A minibinder against a Thermotogota lipoyl-binding domain protein

The starting design was a 78-residue minibinder that laid one strand alongside a strand of its target, a lipoyl-binding domain-containing protein from Thermotogota, and rested two helices on the neighboring surface. All structures and effects on binding described here were computational predictions, not measurements.

Target sequence: MLKKFKVKVNGKEYIVEVEELHETKTEAISTPKSQMTTTPSSKPVAEKTAVEKAEKKGTSPAGGSLVAPMTGIILEVFVSPGDHVNQGDKVVIMEAMKMENSVLSDRDGIVKEVLIKKGDNINAGDVMITFE

Starting binder sequence: SSFFFISGGNFYFEFNAETIRREFKDPEAVIREMERQKEQLIRFFQKYVKLPKEMAIMMEIIQDIEEIIEEEKKKLNN

Structure prediction before any mutation:
Amino acid sequence: MLKKFKVKVNGKEYIVEVEELHETKTEAISTPKSQMTTTPSSKPVAEKTAVEKAEKKGTSPAGGSLVAPMTGIILEVFVSPGDHVNQGDKVVIMEAMKMENSVLSDRDGIVKEVLIKKGDNINAGDVMITFE
Amino acid sequence: SSFFFISGGNFYFEFNAETIRREFKDPEAVIREMERQKEQLIRFFQKYVKLPKEMAIMMEIIQDIEEIIEEEKKKLNN
């Protein structure tokens, strides 16, 4: 599942790990021809992705926080307090350095607070979402 | 020179300013090639890098490349 980018800039090496993530719906197996309109047992339970779930971060009851990966402007927010999210769910789209970036949740959890809204400027490291 | 290699799920990219300067004679062509390679890398990152922790690393890489390009542009101005 994990793939790595090795990037070298003037001899300085970086490693970026990427995951093959499912955006709420897993159809990694054979995609038949243009899917049917009937999702016969597409199980609304997308939680069937029995991947190894990293346990939620934060051993304390405070849950955890999803912080801004970069400085930029919030373009869209897809979650609200009380929402259930899974690792890999899209939570935010933001603009940074002239590109739109989809930000996915790095954990499973229930959203406690959403500290950002469309149009906000944020800085790298700012808390965007807290979890219960 | 910049390359993308796909080998068993690994991707490789190299940006090296000395190599670009050696391959392109014209200072403006050097800058254009550096910009082209940066944009090529950004396209790959947008497609594959979506987790916040990895996006932060991606941004560090892009910022380093942009600093190099800005230094080259300053040489052209004076």
């Amino acid at each position: 599942m994990l793939k790595k980018f090795k990037v070298k800039v003037n001899g300085k090496e970086y490693i970026v790990e990427v995951e093959e993530l499912h955006e709420t719906k897993t159809e990694a197996i054979s995609t038949p021809k243009s899917q049917m309109t009937t999702t016969p047992s597409s199980k609304p339970v997308a939680e069937k992705t029995a991947v190894e779930k990293a346990e939620k971060k934060g051993t304390s009851p405070a849950g955890g926080s999803l912080v801004a990966p970069m400085t930029g402007i919030i373009l869209e927010v897809f979650v609200s307090p009380g929402d259930h999210v899974n690792q890999g769910d899209k939570v935010v789209i933001m603009e940074a350095m002239k590109m739109e970036n989809s930000v996915l949740s790095d954990r499973d959890g229930i959203v406690k607070e959403v500290l950002i809204k469309k149009g906000d400027n944020i800085n790298a490291g700012d808390v965007m979402i807290t979890f219960e | 020179s910049s390359f993308f290699f796909i080998s068993g799920g690994n991707f490789y990219f190299e940006f090296n300013a000395e190599t670009i300067r050696r391959e392109f004679k014209d200072p403006e062509a050097v800058i254009r090639e550096m910009e082209r390679q940066k944009e090529q890398l950004i396209r790959f990152f947008q497609k594959y890098v979506k987790l916040p922790k990895e996006m932060a690393i991606m941004m560090e890489i892009i910022q380093d490349i942009e600093e190099i390009i800005e230094e080259e542009k300053k040489k052209l101005n004076n």

The binder's second strand paired through F11, F13 and F15 with the target's backbone at K4, K6, K8 and N10. Its second helix lay against target F5 and M99. Its third helix covered target V7, V9, Y14 and V16 on one side and P69, M70 and M97 on the other.

The first candidate changed E to F at binder position 14, in the pairing strand. Predicted affinity held about level. Both side chains leaned on target K8, so the glutamate's charge seemed to matter little there. The starting design remained the current lead.

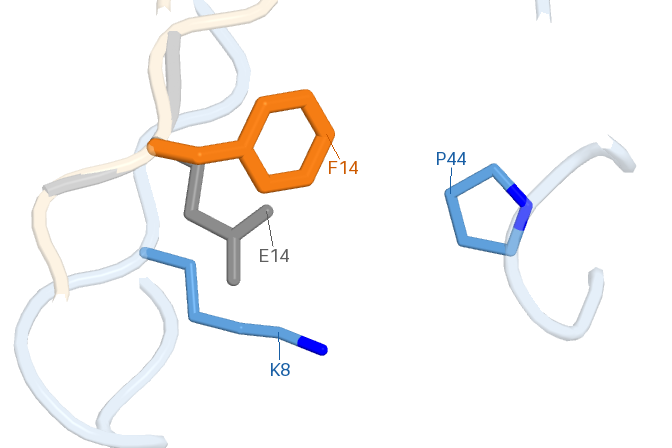
E to F at position 14 near target K8, with the old side chain gray, the new one orange and target residues blue. Dashes in these pictures mark polar contacts in a single prediction; the text counts only contacts that most of the models share.

Next came M to F at position 59, in the third helix. Predicted affinity rose, and this candidate became the current lead. Methionine had touched target M70 and M97; phenylalanine kept both and reached T71 too. A broad, rigid ring probably covered this methionine-rich patch more fully, outweighing two losses: binder V49's contact with target F5 and binder E54's hydrogen bond to the target's E17 backbone.

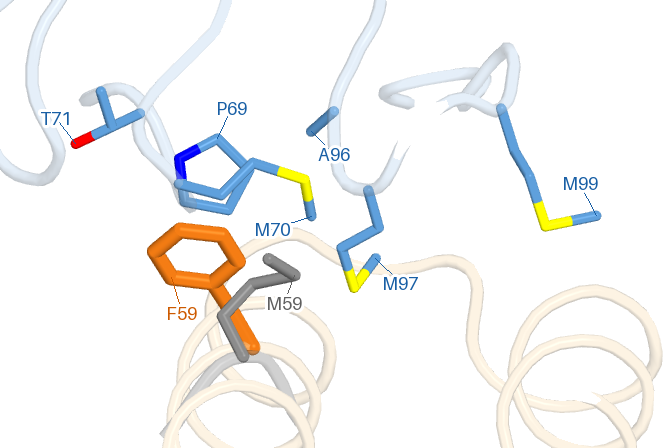
M to F at position 59, with target M70, T71 and M97.

One candidate combined F to L at strand position 15 with E to I at position 54 in the third helix. It scored below the current lead. Leucine preserved the backbone bonds to target K8 and N10, while isoleucine touched target V16 and V18 but gave up E17. Either substitution could have been responsible, and neither was kept.

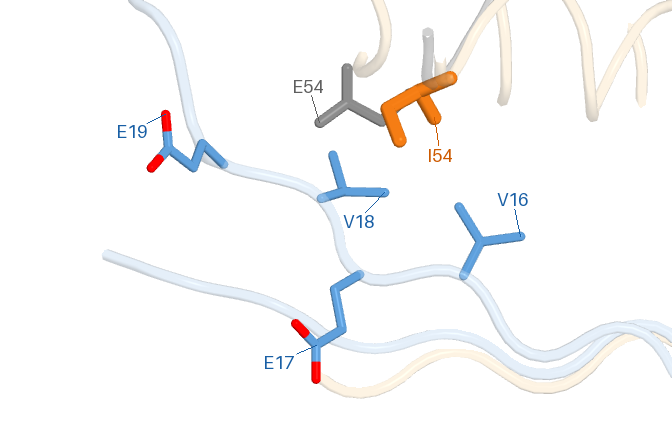
E to I at position 54, beside target V16 through E19.

With N to T at position 10, in the pairing strand, predicted affinity rose. Asparagine had only grazed target K4, whereas threonine rested against both K4 and K6. Its branched side chain favors strands, which may have steadied the pairing. Binder L41 and V49 also picked up target V7 and F5, respectively. The current lead now carried T10 and F59.

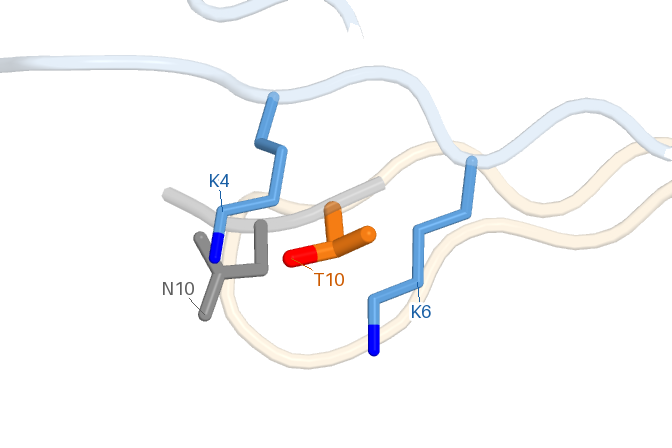
N to T at position 10, with target K4 and K6.

Changing F to M at strand position 13 along with Y to E at position 48, in the second helix, lowered predicted affinity. Methionine kept the backbone bonds but lost the ring's contact with target V7. Glutamate still touched target F5 and added a salt bridge to K3, yet binder L41 came off V7 and F45 off F5. The new charge pair apparently could not make up for thinner nonpolar packing, and both substitutions were dropped.

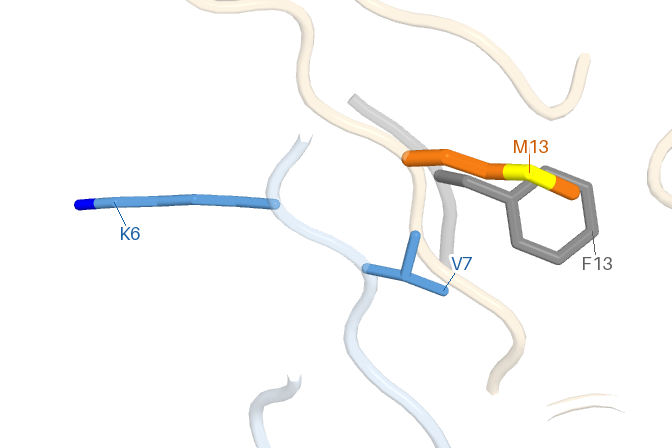
F to M at position 13, near target K6 and V7.

The next candidate paired F to Y at strand position 11 with I to V at position 61 in the third helix. It scored far below the current lead. Tyrosine retained the old contacts and added target K3, while the shorter valine held Y14 but no longer reached V7. Binder F45 and V49 both lost target F5. This suggested a loosened hydrophobic core, though the blame could not be divided between the substitutions.

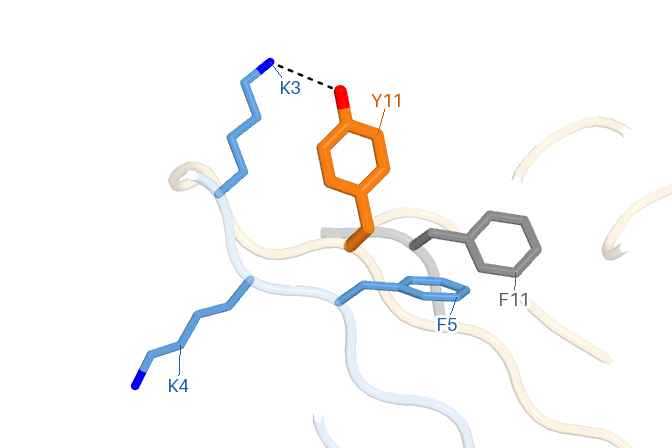
F to Y at position 11, with target K3, K4 and F5.

Substituting I to A at position 62, in the third helix, left predicted affinity essentially unchanged. Isoleucine had rested on target M97, which alanine scarcely reached, so that contact appeared dispensable. The current lead stayed as it was.

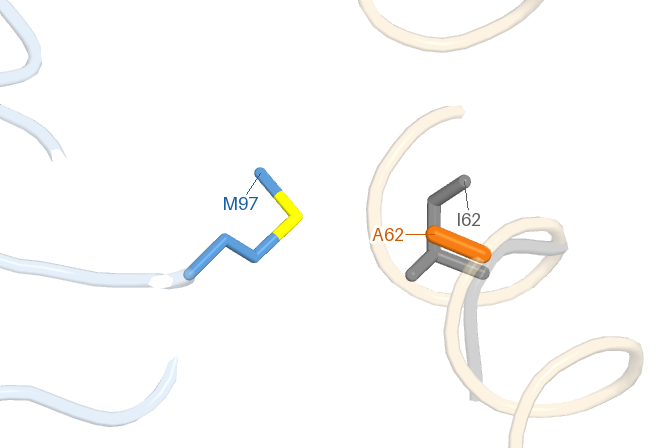
I to A at position 62, near target M97.

Then came E to L at position 14 together with Q to E at position 46 in the second helix. Predicted affinity fell sharply. Leucine still lay on target K8, but glutamate lost glutamine's contact with target M99 and its hydrogen bond to the E100 backbone. A carboxylate cannot normally donate a hydrogen bond, and this one sat near another acid. Since position 14 had tolerated phenylalanine, position 46 was the likelier cause, although it was not changed alone.

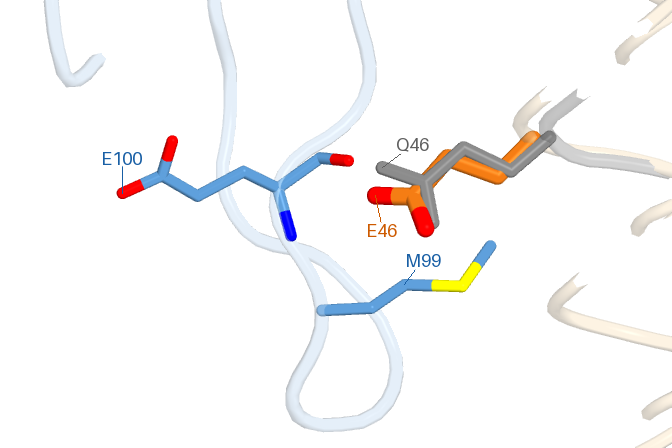
Q to E at position 46, with target M99 and E100.

A candidate with F to P at position 11 and V to A at loop position 49 scored below the current lead. Proline has no backbone hydrogen to donate, and the bond to target K4 disappeared, as did binder G9's bond to K4 and T10's contacts with both lysines. Alanine also let go of target F5. A frayed strand end and lost packing may both have contributed.

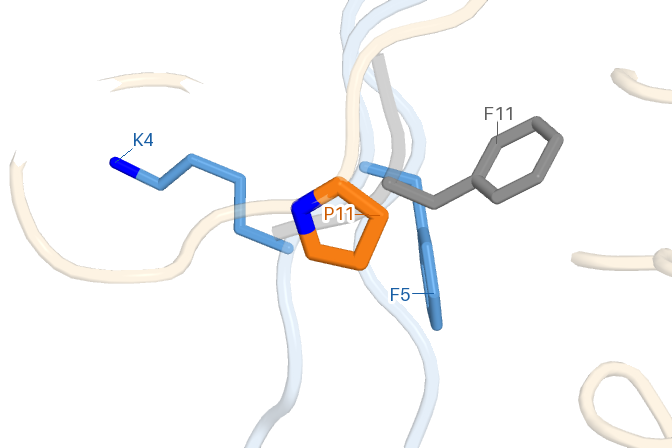
F to P at position 11, beside target K4 and F5.

When F went to L at position 59, predicted affinity fell steeply. Leucine touched only target M70, surrendering T71 and M97. Being hydrophobic was evidently not enough; the patch seemed to need the ring's reach.

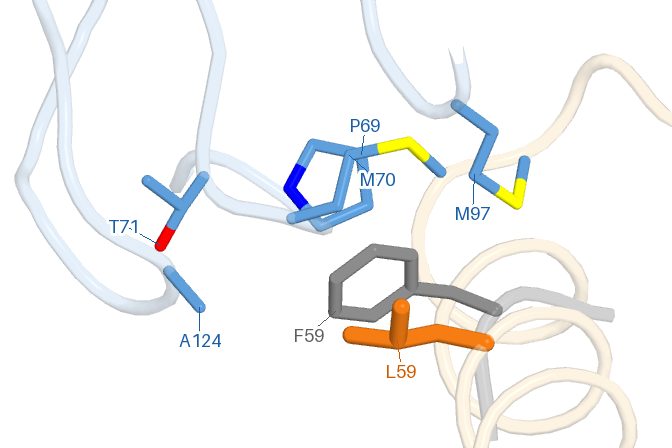
F to L at position 59, with target M70, T71 and M97.

The substitution of L to F at position 41, in the second helix, scored far below the current lead. Both residues touched target V7, but binder F45 lost target F5 while binder M58 gained F5 and V16. The larger ring may have crowded its neighbors into a less favorable arrangement.

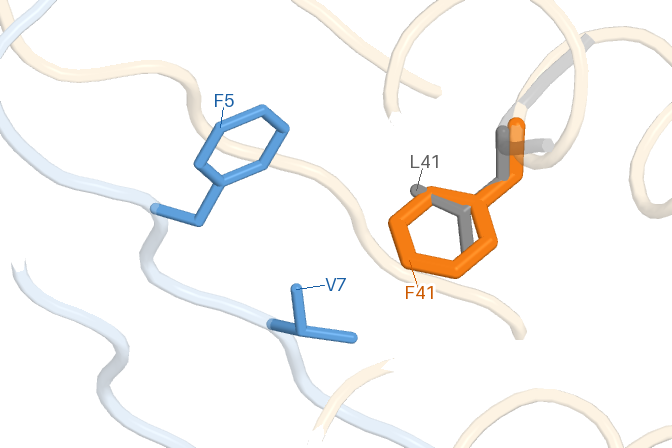
L to F at position 41, near target F5 and V7.

Changing I to L at position 61 brought a large fall in predicted affinity. Isoleucine had sat against target V7 and Y14, but with leucine the complex could not be modelled confidently, leaving no contacts to compare. The two residues are the same size, so branching may have mattered, though that explanation was uncertain.

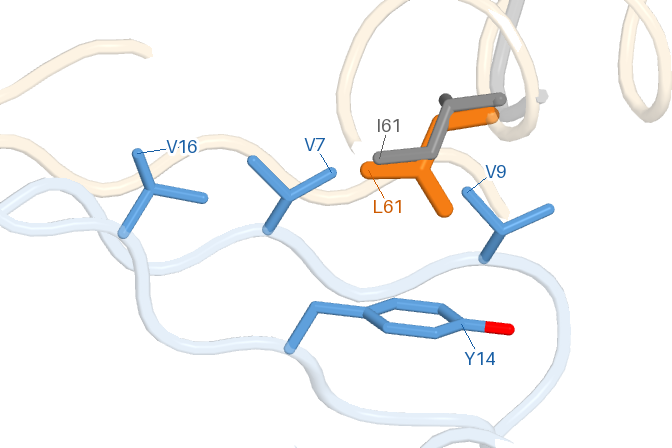
I to L at position 61, among target V7, V9, Y14 and V16.

With A to M at position 56, in the third helix, predicted affinity fell. The longer side chain found no partner beyond target P69, which alanine already touched, and binder Q46 lost its bond to the target's E100 backbone. The extra bulk perhaps nudged the helices out of place.

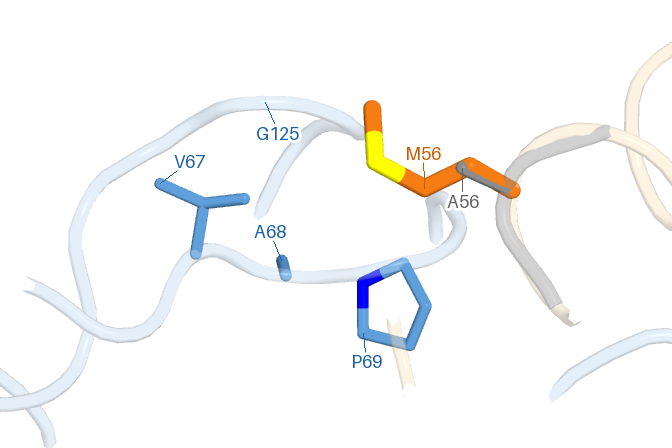
A to M at position 56, near target A68 and P69.

Another candidate changed F to H at position 59 and scored far below the current lead. Histidine kept target M70 and M97 but missed T71, and binder K38 ended up near the like-charged target K98. A smaller, polar ring probably suited this greasy patch poorly, so phenylalanine stayed.

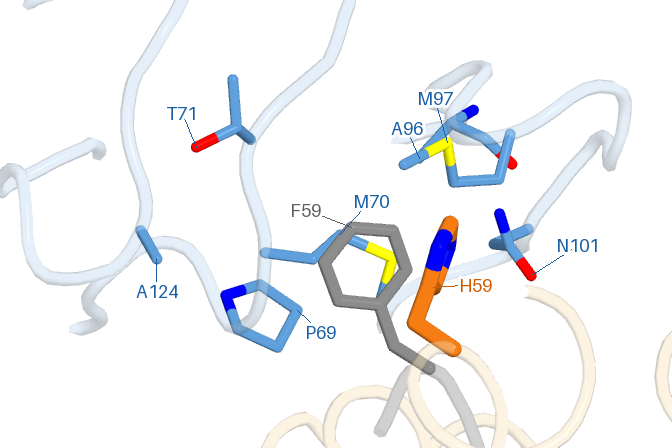
F to H at position 59, with target M70, T71 and M97.

For Q to R at position 46, predicted affinity rose, and R46 joined T10 and F59 in the current lead. Arginine made the same contacts as glutamine, lying on target M99 and bonding to the E100 backbone, so the contacts alone did not explain the gain. A positive charge near that acidic residue was a plausible reason, consistent with the poor showing of the glutamate candidate.

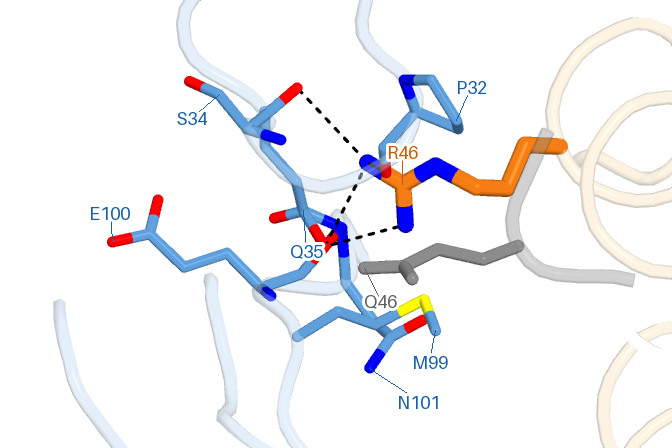
Q to R at position 46, with target M99, E100 and N101.

Switching I to N at position 42, in the second helix, sent predicted affinity far down. Isoleucine had pressed against target M99, which the polar asparagine hardly met. Binder Y48 also lost target M1, and binder E54 lost V18 and a bond to the E19 backbone. Position 42 seemed to be a hydrophobic anchor whose loss unsettled distant contacts.

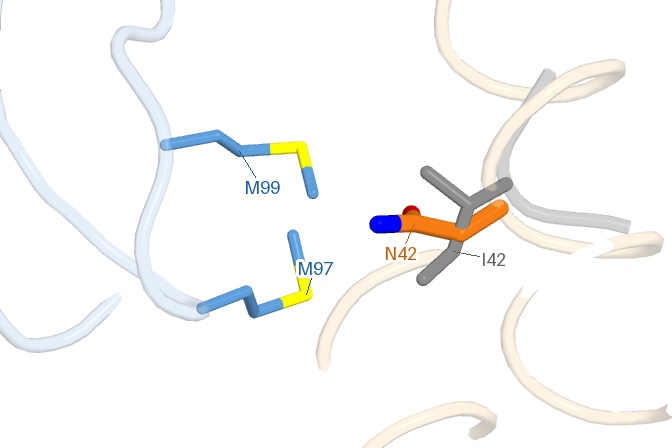
I to N at position 42, near target M97 and M99.

A candidate combining F to M at position 45, in the second helix, with E to G at position 54 scored above the current lead and replaced it. The flexible methionine kept target F5 and reached V16 as well. Glycine gave up glutamate's contact with target V18 and its bond to the E19 backbone, but removed a negative charge close to E19. Binder R46 gained a hydrogen bond to target N101, and binder Y48 reached V18. Better packing, less repulsion or both could have produced the rise.

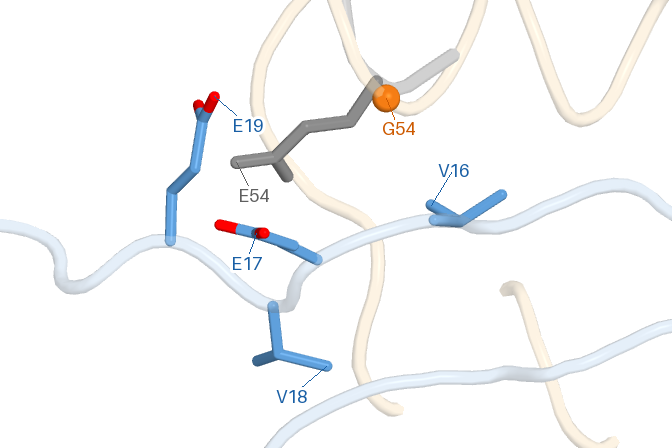
E to G at position 54, beside target V16 through E19.

That candidate was the best overall, with a confidently predicted interface and predicted affinity far above the starting design's. It carried five substitutions, giving T10, M45, R46, G54 and F59.

Final binder sequence: SSFFFISGGTFYFEFNAETIRREFKDPEAVIREMERQKEQLIRFMRKYVKLPKGMAIMFEIIQDIEEIIEEEKKKLNN

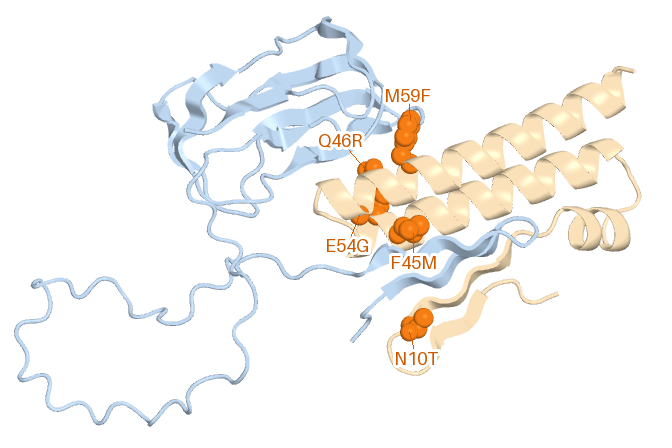
The final complex, with the target pale blue, the binder pale orange and the side chains that differ from the start as orange spheres.

Taken together, the predictions favored an unbroken strand pairing along target K4 to N10, with threonine at binder position 10 and phenylalanines retained at 11, 13 and 15, though those three were only changed in pairs with other positions. Beside the strand, they favored closely fitted aliphatic side chains: L41 and I61 on target V7, and I42 on target M99. Binder position 59 did best with a large nonpolar ring spanning target M70, T71 and M97, and position 46 with a long, positive hydrogen-bond donor near target E100. M45 and G54 were favored as a pair, while positions 14 and 62 each tolerated a very different side chain.

The predictions argued against added bulk at 41 or 56, polar residues at 42 or 59, and even leucine at 59 or 61. Less certainly, they also argued against proline in the pairing strand and an acid at 46.